# Recognition of a DUF4439 protein by a nanobody

The target was a DUF4439 domain-containing protein from *Aeromicrobium*, or possibly one domain of it.

Target sequence: MNESEALRWRIWLELELEAVWLYPVIGARFDALHAAATAAHEEHSDLRDALVSVLADADIEPPGPLVSYEVGDLDSVEDAQDVAAGLEQRLCASIAALTGEVDGEERERVVRELRATAVRAASWGAAPQPFPGLG

Starting nanobody: QLQLVETGGGLVKPGGSLRLSCVVSGFSISTSLVAWVRQAPGKELEWVSDINQEEGSIYYADSVKGRFTISTDNAKNTLYLQMSSLKPEDTAVYYCARFVVSVGEFESYWGQGTQVTVSS

Computed backbone of the complex, before any changes:
């Protein structure tokens, strides 16, 4: 694994650590978002564990979580949706950049995660017309 | 302004065919990832198919392989989905989506969707 690829795996993991922190906060604050936040938290927890293994297998020390993250306002359901959508968009950009550094079966796995993340971003309202049925 | 406009949805019997169109304005489809994503009633969004012309790659979900064909017309800035051998489980709202990746950013653009209903 070269330095460019390693950096892109590390950046992705840093964002997954932020996601693992964020979604329990959203779920605890907003009953209406609890089920979606719980599902997202489980998905991101699995990704965090997978990415820690990728870096460890390459003898690269994985980054640890921060105590907290500066995510903006979480005063309403709409705020929480915007914050989650923004994080998922940053994840999409990070994962997409990694697709240029990997090949073969590894690239297929990374692109599969990019598709899943893009769908999650849309579900949280990351599109100009957020959430299905809003056009 | 950036727009994606889907047309071609409707009611069709099982085994039938439909062709969906998505006209994109404000950007060229030839320089980005464009996709069809659907949502069945009560279900999560499902990535159906995509095409990346710069990479020369096409993707289909296992549920639609062999039945659906994605294509583009760059002169019309239009994305197509030819659907054949339609099944009741293909009933969904179908969204056209365009993805643009730049340094430190990810942008997505979604249409309003078109309803496809497969029912006897």
């Amino acid at each position: 694994m070269n330095e460019s690829e390693a950096l892109r795996w590390r950046i992705w993991l840093e964002l997954e650590l932020e996601a693992v922190w964020l979604y329990p906060v959203i779920g605890a604050r907003f009953d209406a978002l609890h089920a979606a936040a719980t599902a997202a938290h489980e998905e991101h927890s699995d990704l965090r564990d997978a990415l820690v293994s990728v870096l460890a297998d390459a003898d690269i020390e994985p980054p640890g979580p921060l105590v907290s993250y500066e995510v903006g306002d979480l005063d309403s359901v709409e705020d929480a949706q915007d914050v989650a959508a923004g994080l998922e968009q940053r994840l999409c950009a990070s994962i997409a950049a990694l697709t240029g550094e990997v090949d073969g079966e590894e690239r297929e796995r990374v692109v599969r995660e990019l598709r899943a993340t893009a769908v999650r971003a849309a579900s949280w309202g990351a599109a100009p017309q957020p959430f299905p049925g809003l056009g | 302004q950036l727009q994606l406009v889907e047309t071609g949805g409707g009611l069709v019997k099982p085994g039938g065919s439909l062709r969906l169109s998505c006209v994109v304005s404000g950007f060229s489809i030839s320089t980005s990832l464009v996709a069809w994503v659907r949502q069945a009633p009560g279900k999560e969004l499902e990535w159906v198919s995509d095409i990346n012309q710069e990479e020369g790659s096409i993707y289909y979900a296992d549920s639609v392989k062999g039945r659906f064909t994605i294509s583009t017309d760059n002169a019309k800035n239009t994305l197509y989905l030819q659907m054949s051998s339609l099944k009741p489980e293909d009933t969904a709202v179908y969204y056209c989506a365009r993805f643009v990746v730049s340094v430190g950013e990810f942008e997505s653009y979604w249409g309003q969707g078109t309803q496809v209903t497969v029912s006897s």

The site was largely helical, with an alanine-rich patch beside two arginines. The binder's CDR3 covered the patch with Val101 and Phe106, while Asp50 and Glu55 of CDR2 formed salt bridges with target Arg115 and Arg107, respectively. Framework residues Leu45, Trp47 and Trp110 added further packing.

All structures and binding effects described here were computed, and none was measured. Numbering is sequential along each chain and follows no antibody scheme. Each step was made from, and compared with, the best design so far, called the reference.

## Step 1: Y109W

Y109W left predicted binding essentially unchanged. In CDR3, Tyr109 had rested against target Pro128, whereas tryptophan found no steady partner. Binder Leu45 and Trp47 gained packing against target Ala122 and Val119, respectively, which may have offset the loss. The starting design remained the reference.

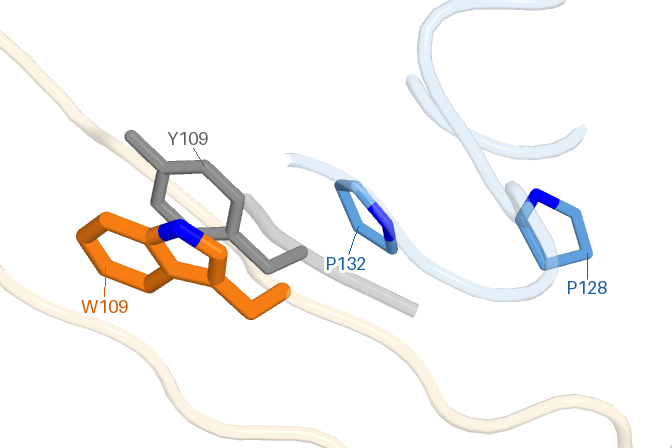
Y109W near target Pro128 and Pro132, with the old side chain in gray, the new one in orange and target residues in blue. Here and below, any dashes link polar atoms that lie close in one sampled model; only those that persist from model to model count as bonds in the text.

## Step 2: D50Y+S108D

D50Y+S108D gave a far poorer predicted binder and was dropped. Binder Asp50 had paired with target Arg115, while Ser108 only grazed target Ala126, Ala127 and Pro128. The variant could not be placed reliably. Loss of the salt bridge was a plausible cause, although the edits were not separated.

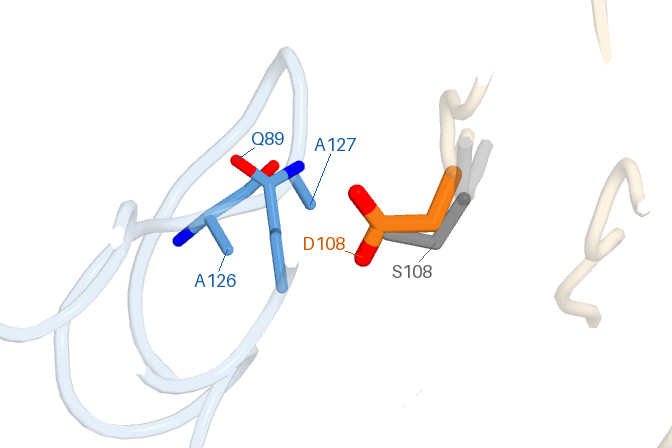
S108D, laid onto the reference pose, near target Gln89, Ala126 and Ala127.

## Step 3: Y59E+F106V

Y59E+F106V was predicted to weaken binding greatly. Binder Tyr59 had lain against target Arg115, and Phe106 had covered target Cys92, Ala93, Leu114 and Ala118. Valine was probably too short to span that patch, but with paired edits and no dependable pose the cause stayed uncertain. Neither edit was kept.

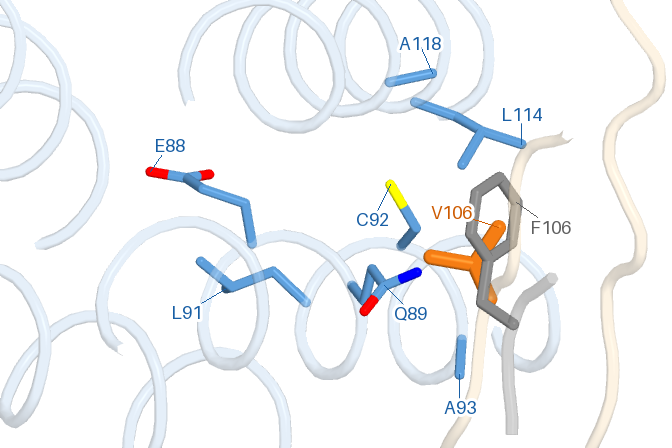
F106V, overlaid on the reference pose, among target residues including Cys92, Ala93, Leu114 and Ala118.

## Step 4: Y59E+F99L

The predicted effect of Y59E+F99L was strongly negative, so the reference stood. The pair removed the tyrosine that met target Arg115 and a CDR3 ring that lightly touched target Ala118. No convincing bound arrangement emerged, and although Y59E appeared in this step and the previous one, its own effect was not isolated.

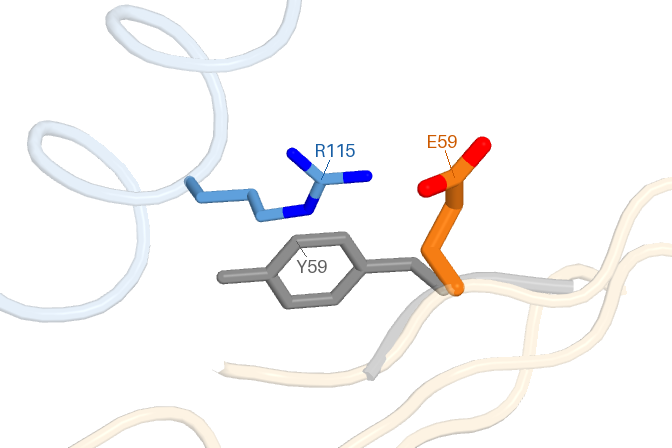
Y59E, laid onto the reference pose, beside target Arg115.

## Step 5: L33W

L33W produced a better predicted binder and became the reference. Leu33 in CDR1 had made no lasting contact, whereas tryptophan reached target Leu114. The larger indole apparently bridged a gap to the nonpolar surface already used by binder Phe106.

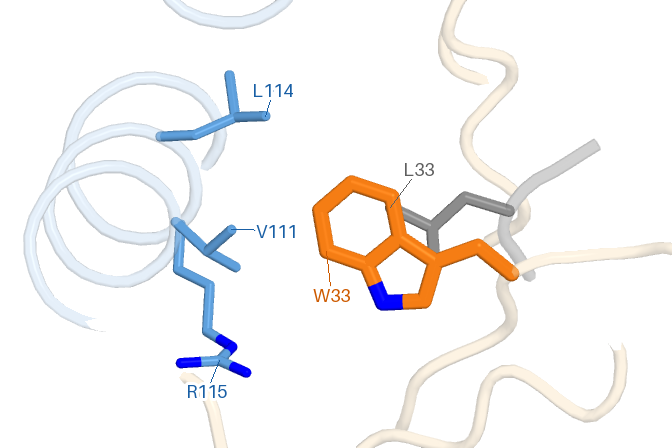
L33W with target Val111, Leu114 and Arg115.

## Step 6: E55R+F99R

With E55R+F99R, predicted binding was sharply reduced, and both edits were discarded. The binder gave up the acid paired with target Arg107 and the ring near target Ala118, and its placement became uncertain. Adding positive charges opposite the target's arginines probably caused repulsion, though either edit could have dominated.

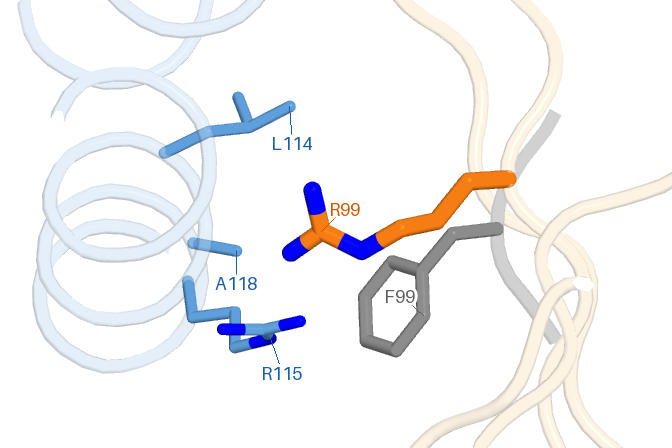
F99R near target Leu114, Arg115 and Ala118.

## Step 7: F106T

F106T was predicted to weaken binding substantially and was not retained. Binder Phe106 had by now spanned target Cys92, Ala93, Ala96, Leu114 and Ala118. Threonine kept the packing on Cys92 and formed a hydrogen bond to the Ala93 backbone, while binder Phe99 settled against Ala118. These gains seemed a poor substitute for the ring's broad nonpolar coverage.

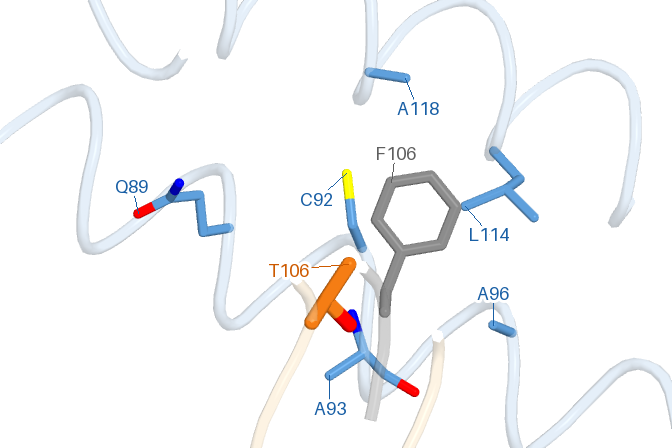
F106T with target Gln89, Cys92, Ala93, Ala96, Leu114 and Ala118.

## Step 8: F99S

F99S made a much poorer predicted binder and was set aside. Binder Phe99 had only brushed target Ala118, yet the serine variant had no trustworthy pose. The direct contact did not explain so large an effect; the ring may have supported the shape of CDR3.

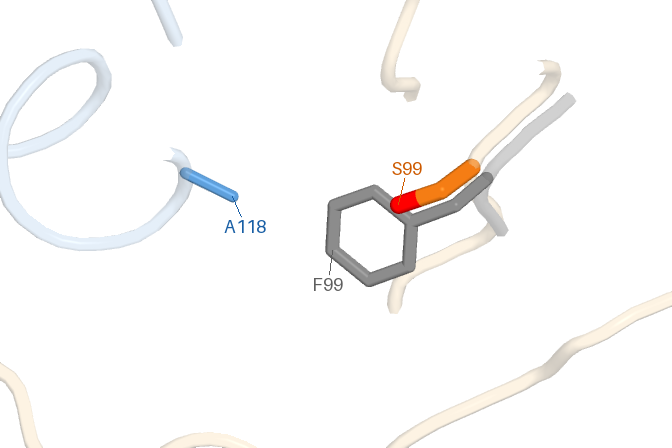
F99S, overlaid on the reference pose, near target Ala118.

## Step 9: D50P

Predicted binding was greatly reduced by D50P, which was rejected. Proline could not replace the salt bridge from binder Asp50 to target Arg115, and the complex was not modelled with confidence. Besides removing the charge, proline may have distorted the local backbone.

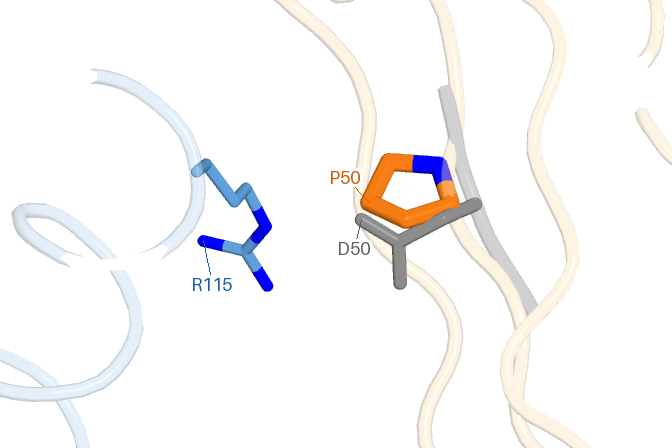
D50P, laid onto the reference pose, beside target Arg115.

## Step 10: Y59D+E105D

Y59D+E105D was predicted to strengthen binding, and both edits entered the reference. Where binder Tyr59 had packed against target Arg115, Asp59 formed a salt bridge, joining Asp50 on the same arginine. In CDR3, Glu105 had skimmed target Ala93, and Asp105 stayed peripheral, near Ala93 and Ala96.

Elsewhere, binder Trp33 gained packing with target Val111 and Arg115, and binder Val37 with target Val119, while binder Phe106 lost its packing on Ala93. The new charge pair was the most evident explanation, but neither edit was tested alone.

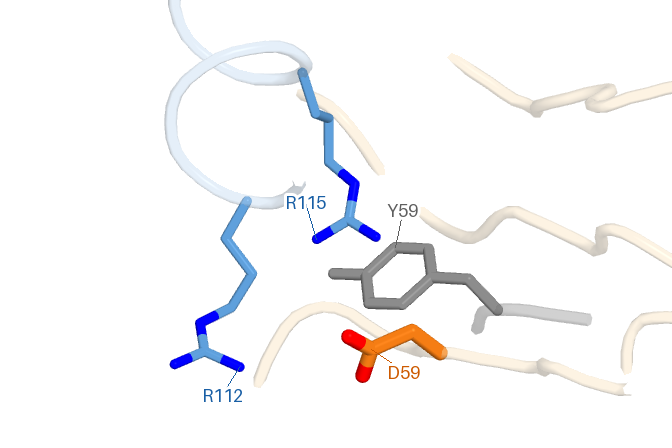
Y59D with target Arg112 and Arg115.

## Step 11: D50N

D50N had a large negative predicted effect and was not adopted. Asparagine resembles aspartate in size but lacks the charge for a salt bridge with target Arg115, and the variant had no reliable pose. This suggested that the charge at binder position 50 mattered even with Asp59 present.

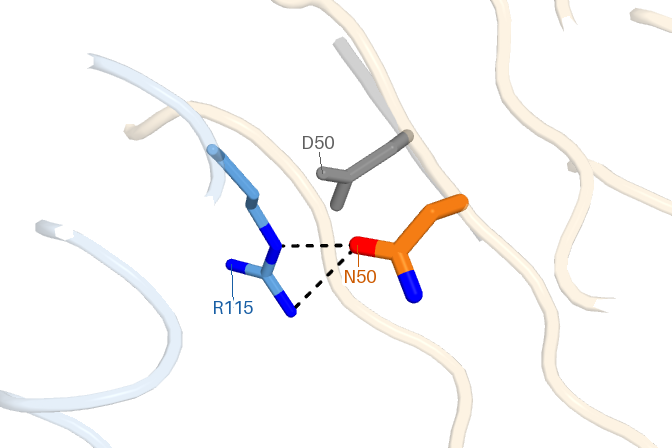
D50N beside target Arg115.

## Step 12: G104D

After G104D, predicted binding was about the same, and the reference kept its glycine. Binder Gly104 had lain at the fringe of target Ala93 and Ala97. Aspartate formed a salt bridge with target Arg8, and the pose shifted. The cost of that movement, or of stripping water from the charges, may have cancelled the gain.

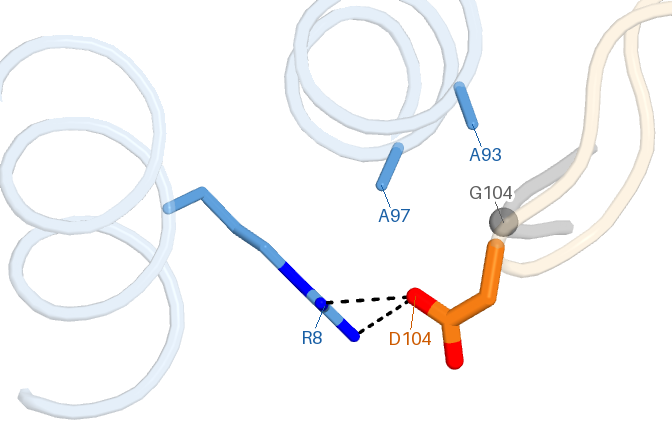
G104D with target Arg8, Ala93 and Ala97.

## Step 13: F106M

The F106M variant was a far poorer predicted binder, so phenylalanine stayed. Methionine still met target Cys92 and Ala118 but lost the packing on Ala96 and Leu114, along with a backbone hydrogen bond to target Gln89. Binder Trp33 also lost its hold on target Val111. As with threonine, coverage shrank, suggesting that the patch suited a broad, rigid ring better than a flexible nonpolar chain.

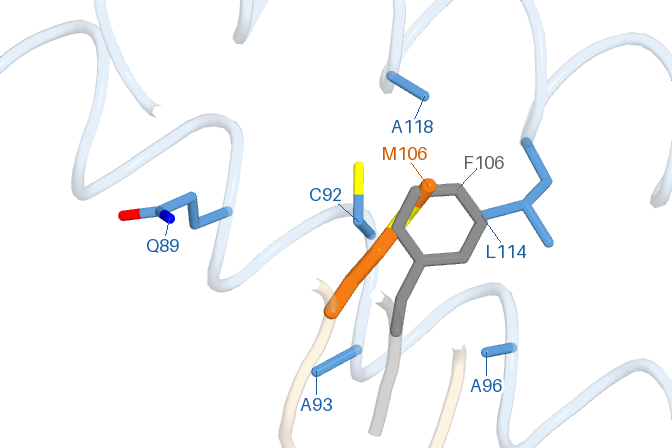
F106M with target Gln89, Cys92, Ala93, Ala96, Leu114 and Ala118.

## Step 14: F99K

F99K was predicted to weaken binding severely and went no further. In this reference, binder Phe99 packed against target Ala118; the lysine variant could not be positioned with confidence. A positive charge near target Arg115 may have hurt, but loss of the ring was common to every edit tried here.

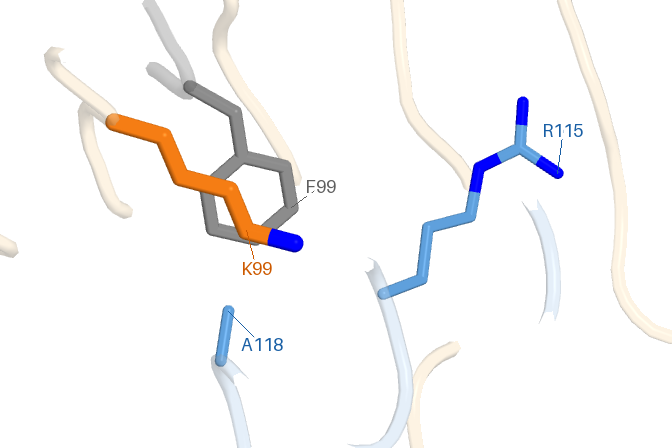
F99K near target Arg115 and Ala118.

## Step 15: V101I

Predicted binding was improved by V101I, which was carried into the reference. Binder Val101 had packed against target Ala96, and isoleucine preserved that contact while extending to target Leu114. Binder Trp110 also gained packing on target Ala127. The extra carbon probably filled a small nonpolar space while keeping valine's branched shape.

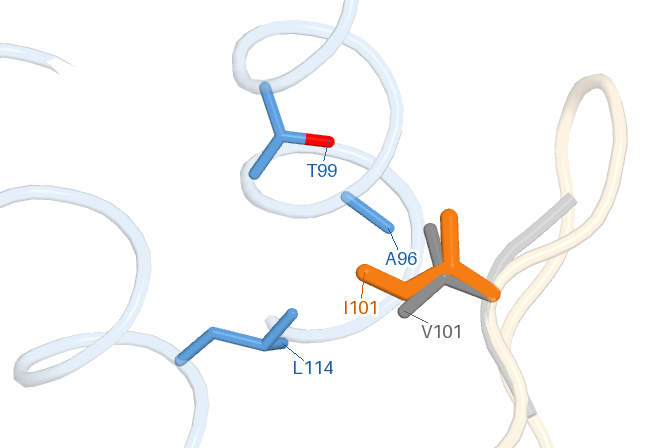
V101I with target Ala96, Thr99 and Leu114.

## Step 16: D50G

The predicted effect of D50G was strongly negative, and the edit was dropped. The salt bridge to target Arg115 vanished, glycine made no steady contact, and the pose moved. Binder Trp33, Val37 and Phe106 lost packing on target Val111, Val119 and Ala96, respectively, although binder Trp47 and Asp59 gained packing on Val119 and Arg115. Asp50 thus appeared to help hold the wider interface in register.

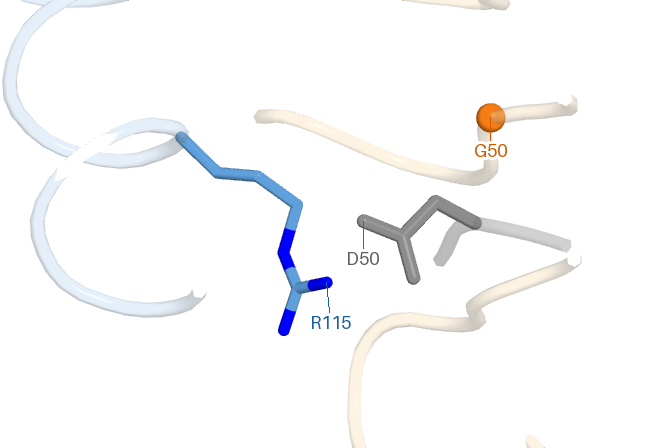
D50G beside target Arg115.

## Step 17: W33F

W33F yielded a much poorer predicted binder, and tryptophan was retained. Binder Trp33 had lain across target Val111, Leu114 and Arg115, whereas phenylalanine scarcely reached Arg115. Binder Phe106 also lost its packing on target Ala96. Like the original leucine, phenylalanine seemed too small to cover this surface.

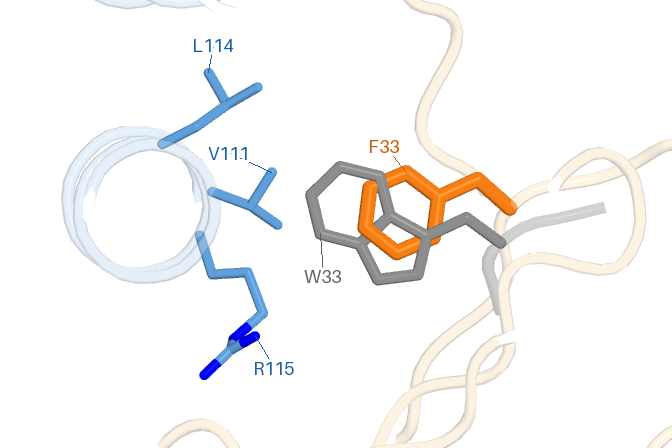
W33F with target Val111, Leu114 and Arg115.

## The final design: L33W+Y59D+V101I+E105D

The best design was the reference established in step 15. It was a far better predicted binder than the start, and its interface was modelled with confidence.

Final nanobody: QLQLVETGGGLVKPGGSLRLSCVVSGFSISTSWVAWVRQAPGKELEWVSDINQEEGSIDYADSVKGRFTISTDNAKNTLYLQMSSLKPEDTAVYYCARFVISVGDFESYWGQGTQVTVSS

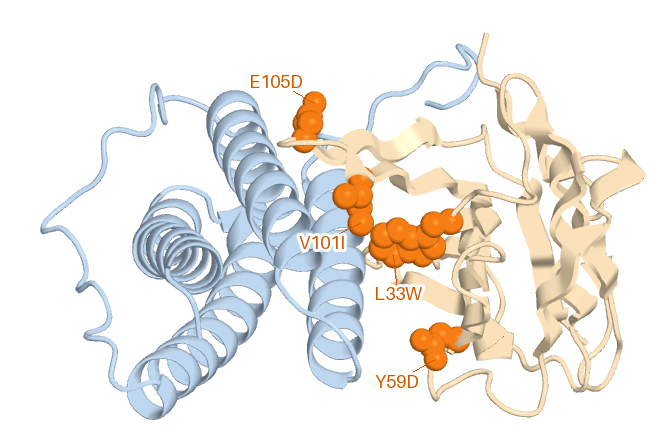
The whole final complex, with the target in pale blue, the binder in pale orange and the side chains that differ from the start as orange spheres.

## What the target wants from a binder

The predictions favored acidic CDR2 side chains facing the target's arginines: Asp50 and Asp59 on Arg115, and Glu55 on Arg107. The evidence was firmest for Asp50, since positions 55 and 59 were changed only alongside other edits.

They also favored nonpolar side chains large enough to converge on target Leu114: tryptophan at binder position 33, isoleucine at 101 and phenylalanine at 106. Phenylalanine was preferred at 99 as well, despite its modest contact with target Ala118. Binder framework residues Val37, Leu45, Trp47 and Trp110 completed the interface but were not varied.

The changes to avoid were removing the charge at binder position 50, shrinking the side chain at 33, replacing the rings at 99 or 106 and, less certainly, adding positive charge opposite the arginines. A larger ring at 109 or an extra salt bridge from 104 brought no clear predicted gain.